# Fitting a nanobody to the strands of a UrcA family protein

The target, a UrcA family protein from Caulobacteraceae, poses a problem of mixed chemistry. The site is built mostly from strands, where greasy side chains lie close to acids, arginines and small hydroxyl groups. A binder has to cover the nonpolar surface while leaving the polar groups either a partner or access to water.

Target sequence: MKTLSILAVSLLACAGASFAQTRAAFSVEALVANAPAYVSSRYAQSELPSGLIAELTAAGFECQHSATGSECTRSREASPVCFDVVRVDITAESVSADQNRLCMGAEE

Starting nanobody: QVQLQESGGGSVQAGGSLTLSCAASGYGFIILIMGWFRQAPGKENEGVAAIKIADGGTTYADSVKGRFTISRDNAKDTVYLRMNSLKPEDTAIYYCASIVRDFVLKKVELYWGQGTQVTVSS

The predicted pose of the binder on its target:
Amino acid sequence: MKTLSILAVSLLACAGASFAQTRAAFSVEALVANAPAYVSSRYAQSELPSGLIAELTAAGFECQHSATGSECTRSREASPVCFDVVRVDITAESVSADQNRLCMGAEE
Amino acid sequence: QVQLQESGGGSVQAGGSLTLSCAASGYGFIILIMGWFRQAPGKENEGVAAIKIADGGTTYADSVKGRFTISRDNAKDTVYLRMNSLKPEDTAIYYCASIVRDFVLKKVELYWGQGTQVTVSS
Repeated sequence: MKTLSILAVSLLACAGASFAQTRAAFSVEALVANAPAYVSSRYAQSELPSGLIAELTAAGFECQHSATGSECTRSREASPVCFDVVRVDITAESVSADQNRLCMGAEE
Repeated sequence: QVQLQESGGGSVQAGGSLTLSCAASGYGFIILIMGWFRQAPGKENEGVAAIKIADGGTTYADSVKGRFTISRDNAKDTVYLRMNSLKPEDTAIYYCASIVRDFVLKKVELYWGQGTQVTVSS
């Protein structure tokens, strides 16, 4: 039985090498800095939006889904009664993100 | 726009207890965090307590930790501040506040109510 697959051997090697590369850690900071650029560089079209939503959820975001897209938020205590809130909006056409700090008792 | 209505303020002797409530109403938003701040005469606003609506996590200012408890009802549109072991220094107007995600304006914003007076006598 010989097989051949010399091509098959190549496929096995390519599969291991090509798909074993470590994707850099998901970065909320990078997403907030420039969501369109970060998303387009990190994800293939076939991975969107579900791959981004999964990584947001793993990073502690809560997402609400609708017919027009998804809105995801994460809030973290920055100090007692102050919160850093990140908002990510995902539509079929775009992704945007921002971050605000909001404190109980702060006046604008 | 979210509307916040506080109730439960009043006068009490030092060492006493009060519970404040805050009901949120309105449409076009999701509430992320509800909480309380207070303002005593001649002093700056002081954040008191907050609760994250998604997971129930709470935070407290050091000045009230161990004496005050924030909680919410099952529907997550009403929060309570149970205040125990009250001191004259707790005398203030207490404001309910809410951090919301506004779907119309596409912003995260802080809103607060008109406040309720708490007076603690020696």

Residues are numbered sequentially along each chain, not by an antibody scheme. Every structure and every change in binding here comes from a model's prediction of the interface, and none is measured. Each step tests a mutation against the reference, the best design up to that point.

## Around the target's Phe83 and Met104

Step 1 is I33N in CDR1, and by the model the variant is far less likely to bind. The binder's Ile33 rests against the target's Phe83 and Met104, whereas with asparagine the nanobody cannot be placed reliably. An amide probably gives up water here and finds no hydrogen bond in return.

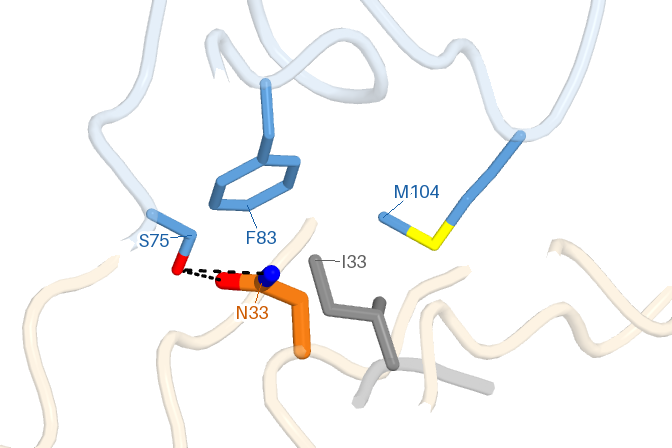
I33N near the target's Ser75, Phe83 and Met104, with the old side chain gray, the new one orange and target residues blue. These views use one predicted model apiece and draw its polar contacts as dashes; some don't hold up in repeat predictions, and the text doesn't count them.

G35R, in step 2, sharply lowers the predicted chance of binding. Gly35 of CDR1 only grazes the target's Met104, and the arginine variant has no dependable docked position. The gap beside the glycine may be too small and too nonpolar for a long, charged side chain.

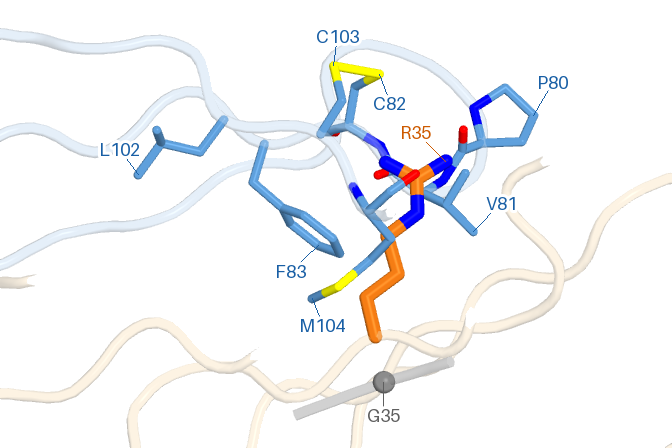
G35R, laid onto the earlier design's pose, near the target's Phe83, Leu102 and Met104.

Step 3 tries L110F in CDR3, which the model finds much less likely to bind. Leu110 brushes the target's Leu102, Cys103, Met104 and Ala106, while phenylalanine presses against Cys103 and Met104. Closer contact is evidently no guarantee of a better fit, though the contacts alone do not explain the loss.

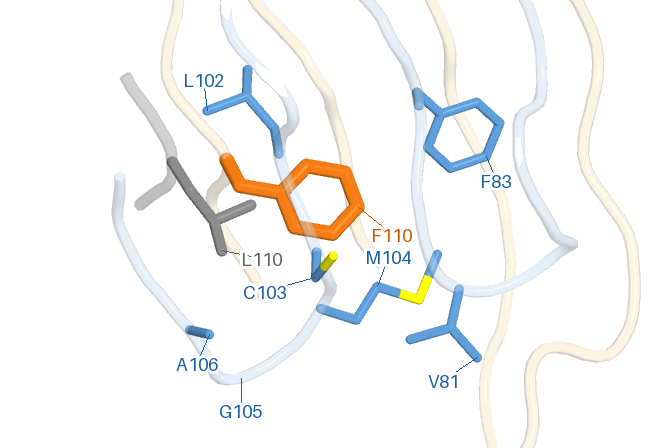
L110F beside the target's Leu102, Cys103, Met104 and Ala106.

## Beside the target's glutamates

With T59K in step 4, binding becomes far less likely in the model. Thr59 of CDR2 lies against the target's Glu77, so a lysine might seem a natural partner, yet the variant yields no trustworthy complex. The longer chain perhaps cannot fit where the compact threonine does.

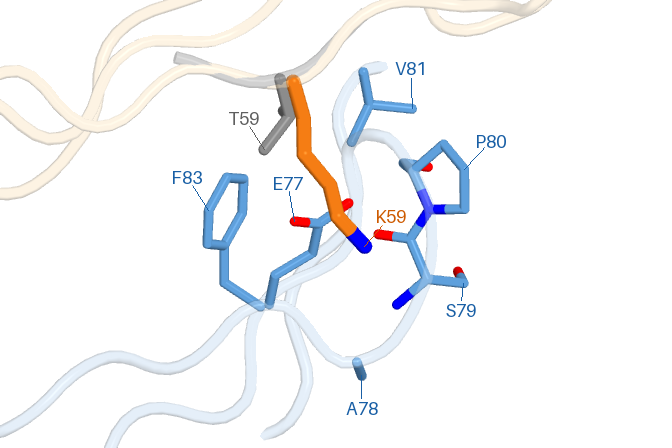
T59K, laid onto the earlier design's pose, near the target's Glu77, Pro80 and Val81.

Step 5, A54G, leaves the predicted likelihood of binding about the same. Ala54 in CDR2 meets the target's Glu62, and glycine keeps only a faint touch. A methyl group against an acidic side chain appears to be worth little, and the reference keeps its alanine.

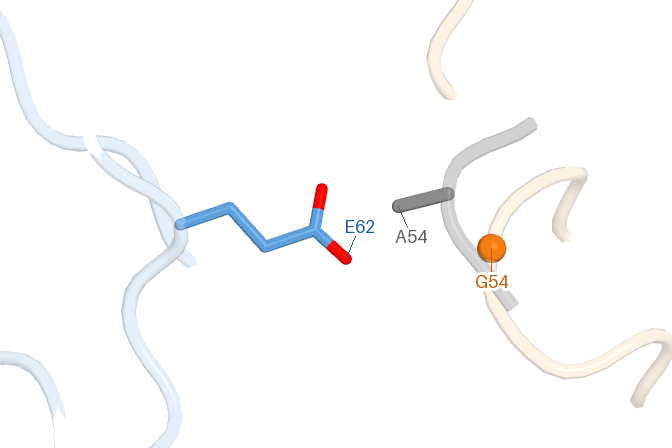
A54G next to the target's Glu62.

After F103W in step 6, the nanobody is about as likely to bind as before, by the model. Phe103 of CDR3 leans on the target's Glu71, which the larger tryptophan hardly reaches. The extra aromatic surface seems to go unused, and the mutation is not kept.

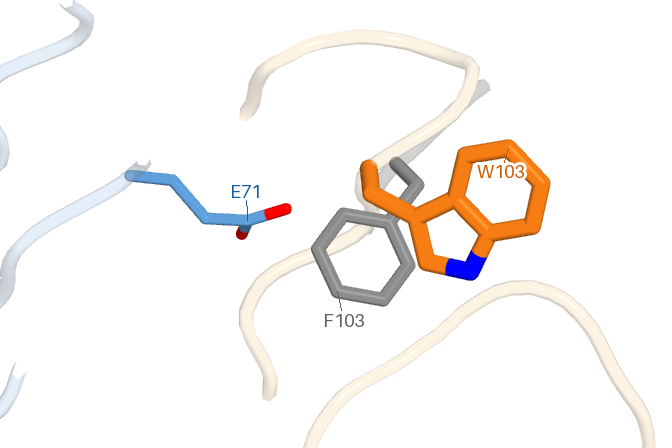
F103W next to the target's Glu71.

## The nonpolar patch and its borders

Step 7 brings I33V, with no real change in the predicted chance of binding. Valine meets the target's Phe83 and Met104 just as isoleucine does. Both are nonpolar and branch at the beta carbon, which may be what this spot needs. Ile33 stays in the reference.

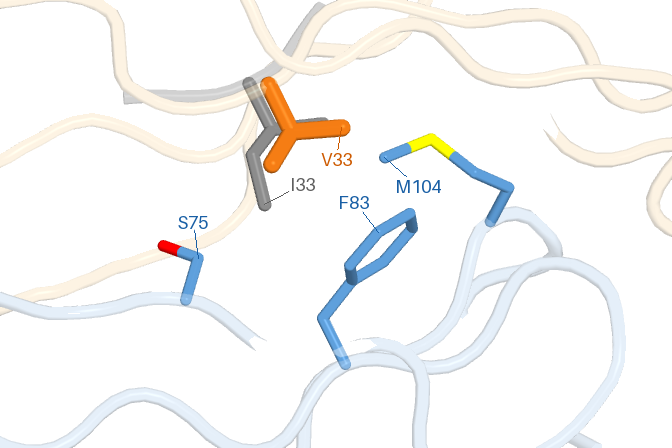
I33V among the target's Ser75, Phe83 and Met104.

In step 8, K52I makes the nanobody more likely to bind, by the model. Lys52 of CDR2 touches the target's Phe83 and donates a hydrogen bond to the backbone of Ser75. Isoleucine gives up that bond and nestles against both residues. Nearby, the binder's Ile33 now reaches Ser75, and its Thr59 forms hydrogen bonds to Glu77 and the Val81 backbone. Removing a charge from the edge of a greasy patch plausibly lets these neighbors settle in. This variant becomes the reference.

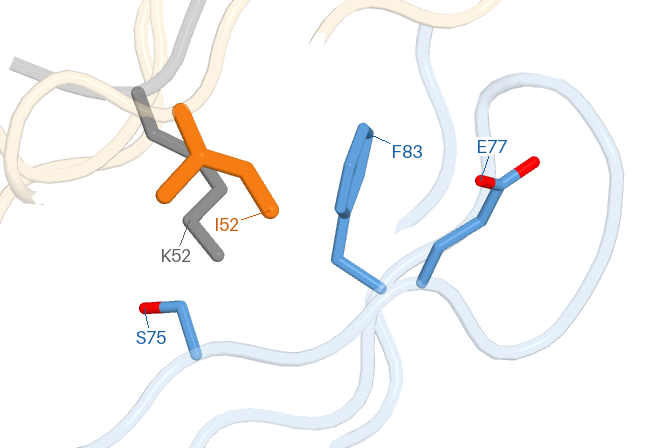
K52I beside the target's Ser75, Glu77 and Phe83.

Step 9 repeats L110F on the new reference, and the model rates binding as far less likely. Leucine skims the target from Leu102 to Ala106, while phenylalanine bears on Met104 alone. The binder's Phe103 also loses its contact with Glu71, hinting that the rigid ring shifts CDR3.

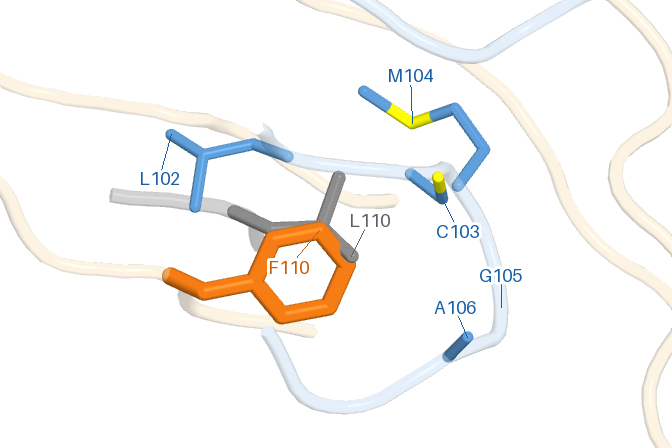
L110F along the target's stretch from Leu102 to Ala106.

I33L, step 10, cuts the predicted likelihood of binding steeply. Ile33 now sits against the target's Ser75, Phe83 and Met104, but the leucine variant finds no convincing placement. Leucine has the same atoms and branches one carbon farther out. Since valine is tolerated, shape seems to matter as well as greasiness.

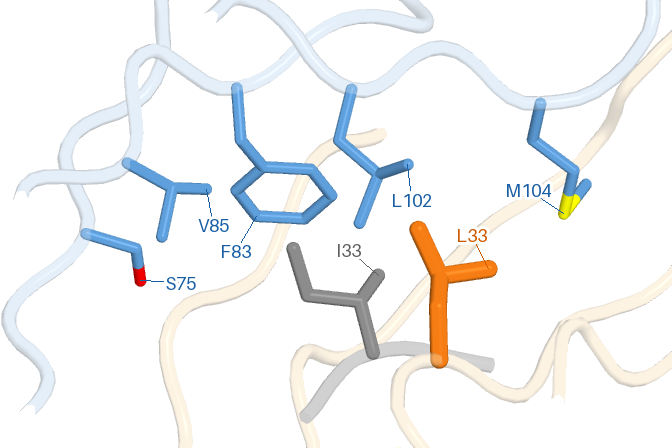
I33L near the target's Ser75, Phe83 and Met104.

## CDR3 across the strands

For F103L in step 11, the model sees binding as about equally likely. Leucine loosens the phenylalanine's contact with the target's Glu71, while the binder's Val108 picks up Arg87. An aromatic ring appears dispensable here, but the swap brings no gain and is not carried forward.

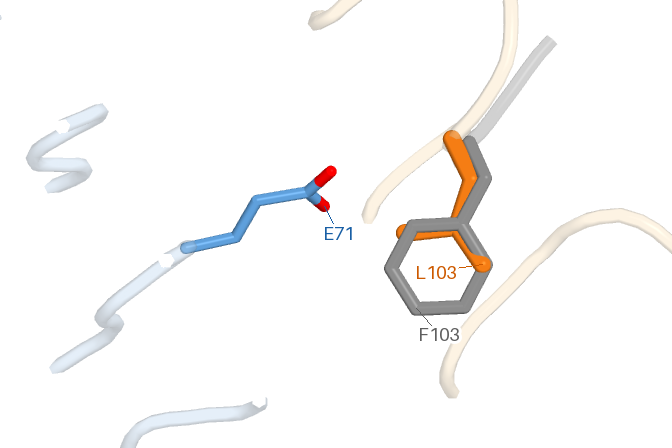
F103L next to the target's Glu71.

Step 12 introduces V108S, and the variant is much less likely to bind, according to the model. The binder's Val108 covers the target's Val85, and with serine the docking becomes uncertain. A small hydroxyl side chain is probably a poor cover for this nonpolar spot.

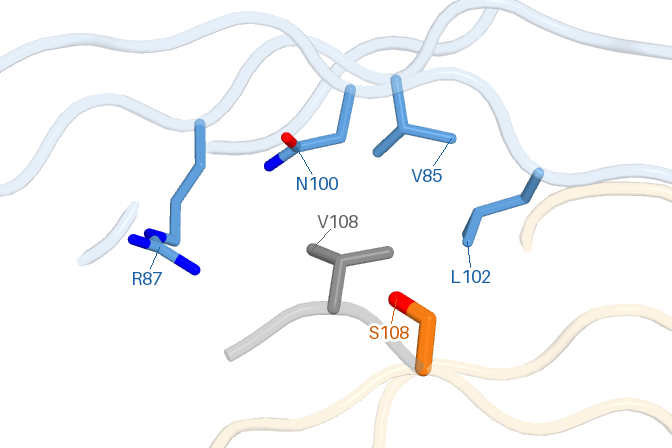
V108S near the target's Val85, Arg87 and Leu102.

I99V, in step 13, causes a large fall in the modelled chance of binding. Ile99 of CDR3 fits against the target's Leu102 and Met104, and the valine variant cannot be positioned with confidence. The same one-carbon trim is tolerated at the binder's position 33, but here it may leave a cavity.

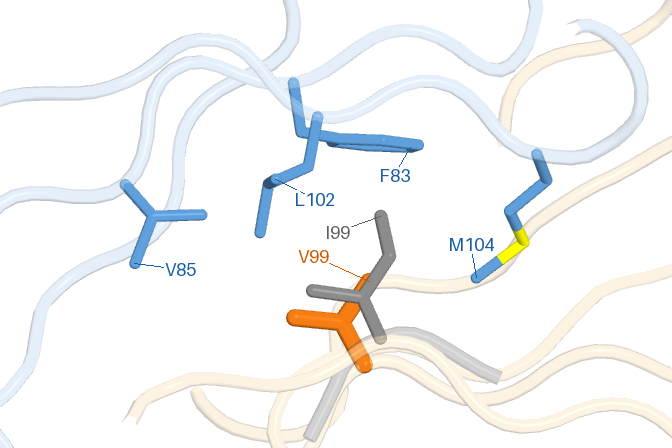
I99V near the target's Phe83, Leu102 and Met104.

Step 14 is R101N, which the model judges more likely to bind. Arg101 of CDR3 forms a salt bridge with the target's Glu71, but also lies against Thr73 and the like-charged Arg87. Asparagine keeps those neighbors and replaces the salt bridge with a hydrogen bond to Glu71. A short, neutral amide may serve the acid without repelling the arginine.

The rest of the interface adjusts too. The binder's Leu32 gains the target's Val85, Ile52 reaches Arg76, and Thr59 bonds to the Pro80 backbone while losing its hydrogen bond to Glu77. The binder's Asn45 and Ala50 ease away from Gly105 and Met104, respectively. The reference now carries both K52I and R101N.

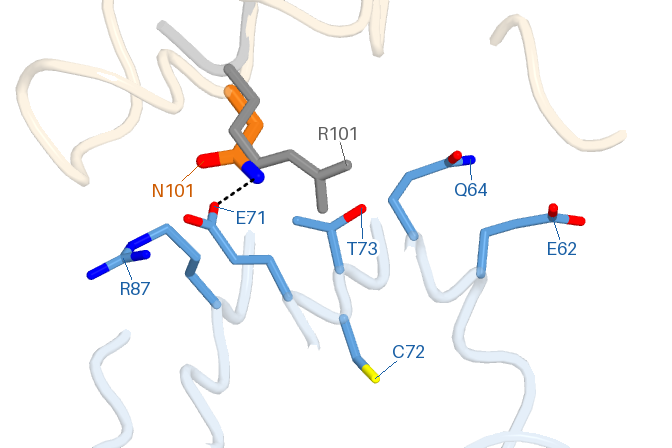
R101N among the target's Glu71, Thr73 and Arg87.

Retesting F103L in step 15 leaves the design neither more nor less likely to bind, by the model. Phe103 now contacts the target's Gln64 as well as Glu71, whereas leucine just skims Glu71. These contacts seem to contribute little, and phenylalanine remains.

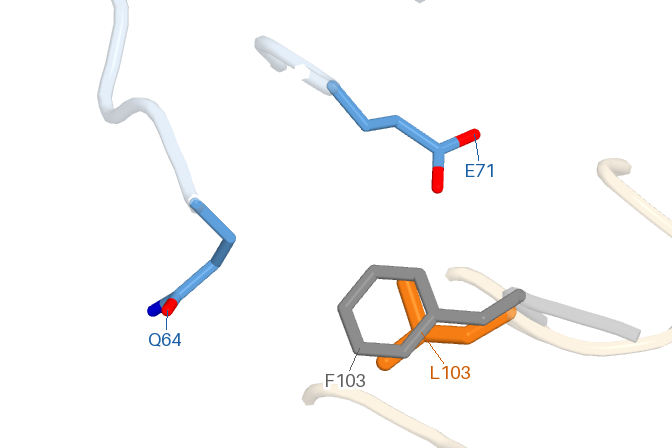
F103L beside the target's Gln64 and Glu71.

## Contacts near the target's Val85

With I33F in step 16, predicted binding is far less likely. Isoleucine's fit against the target's Ser75, Phe83 and Met104 gives way to a complex the model cannot resolve. The ring is presumably too bulky for a space that accepts isoleucine and valine.

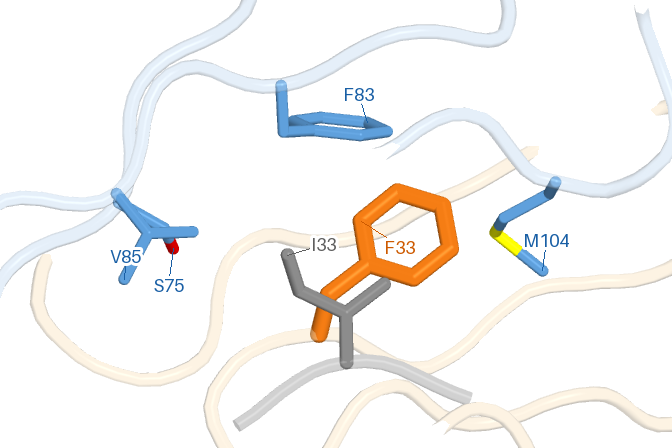
I33F near the target's Ser75, Phe83, Val85 and Met104.

Step 17, V108W, gives a variant that the model considers much less likely to bind. Val108 lies against the target's Val85, Arg87 and Leu102, and tryptophan produces no reliable arrangement. Taken with the serine result, this suggests the position needs a side chain that is both nonpolar and compact.

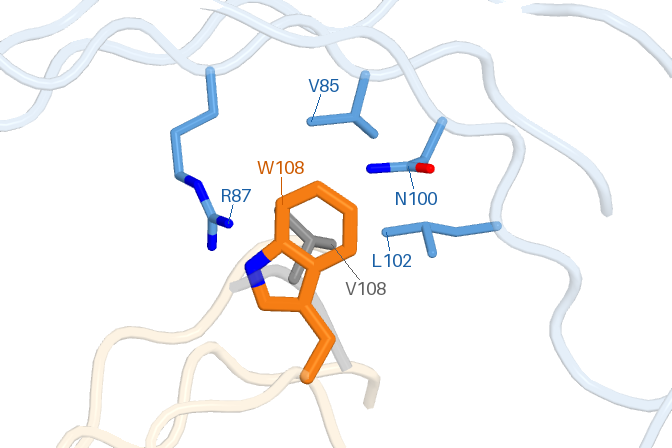
V108W near the target's Val85, Arg87 and Leu102.

## What this target wants

The best design combines K52I and R101N, and is far more likely to bind than the starting nanobody, by the model. Its interface is predicted with confidence.

Final nanobody: QVQLQESGGGSVQAGGSLTLSCAASGYGFIILIMGWFRQAPGKENEGVAAIIIADGGTTYADSVKGRFTISRDNAKDTVYLRMNSLKPEDTAIYYCASIVNDFVLKKVELYWGQGTQVTVSS

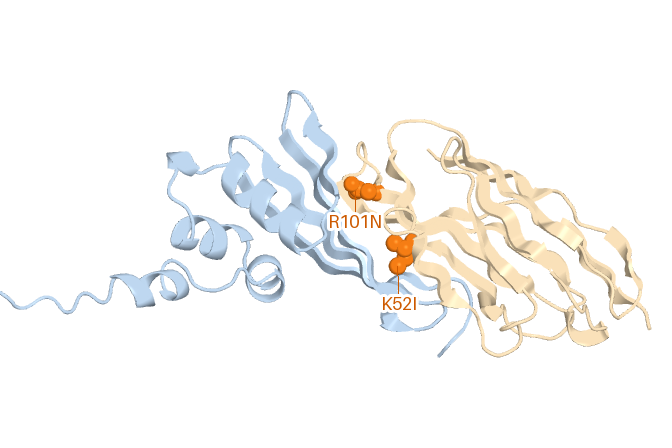
The final complex, with the target pale blue, the binder pale orange and the side chains changed by K52I and R101N as orange spheres.

The predictions favor closely fitted aliphatic side chains over the target's Phe83, Val85, Leu102 and Met104. On the binder, that means isoleucine or valine at 33, isoleucine at 52 and 99, and valine at 108. They also favor keeping Gly35, Thr59 and Leu110, where the larger replacements tried all fare much worse.

Between the target's Glu71 and Arg87, they prefer neutral asparagine to arginine at binder position 101. In the final model the binder's Lys106 supplies salt bridges to Glu71 and Asp89, although no step tests it. Binder positions 54 and 103 tolerate the changes tried. The changes to avoid, by these predictions, are polar groups on the nonpolar patch, altered branching or extra bulk in its snug spaces, shortening Ile99, and adding a charge merely because an opposite one lies nearby.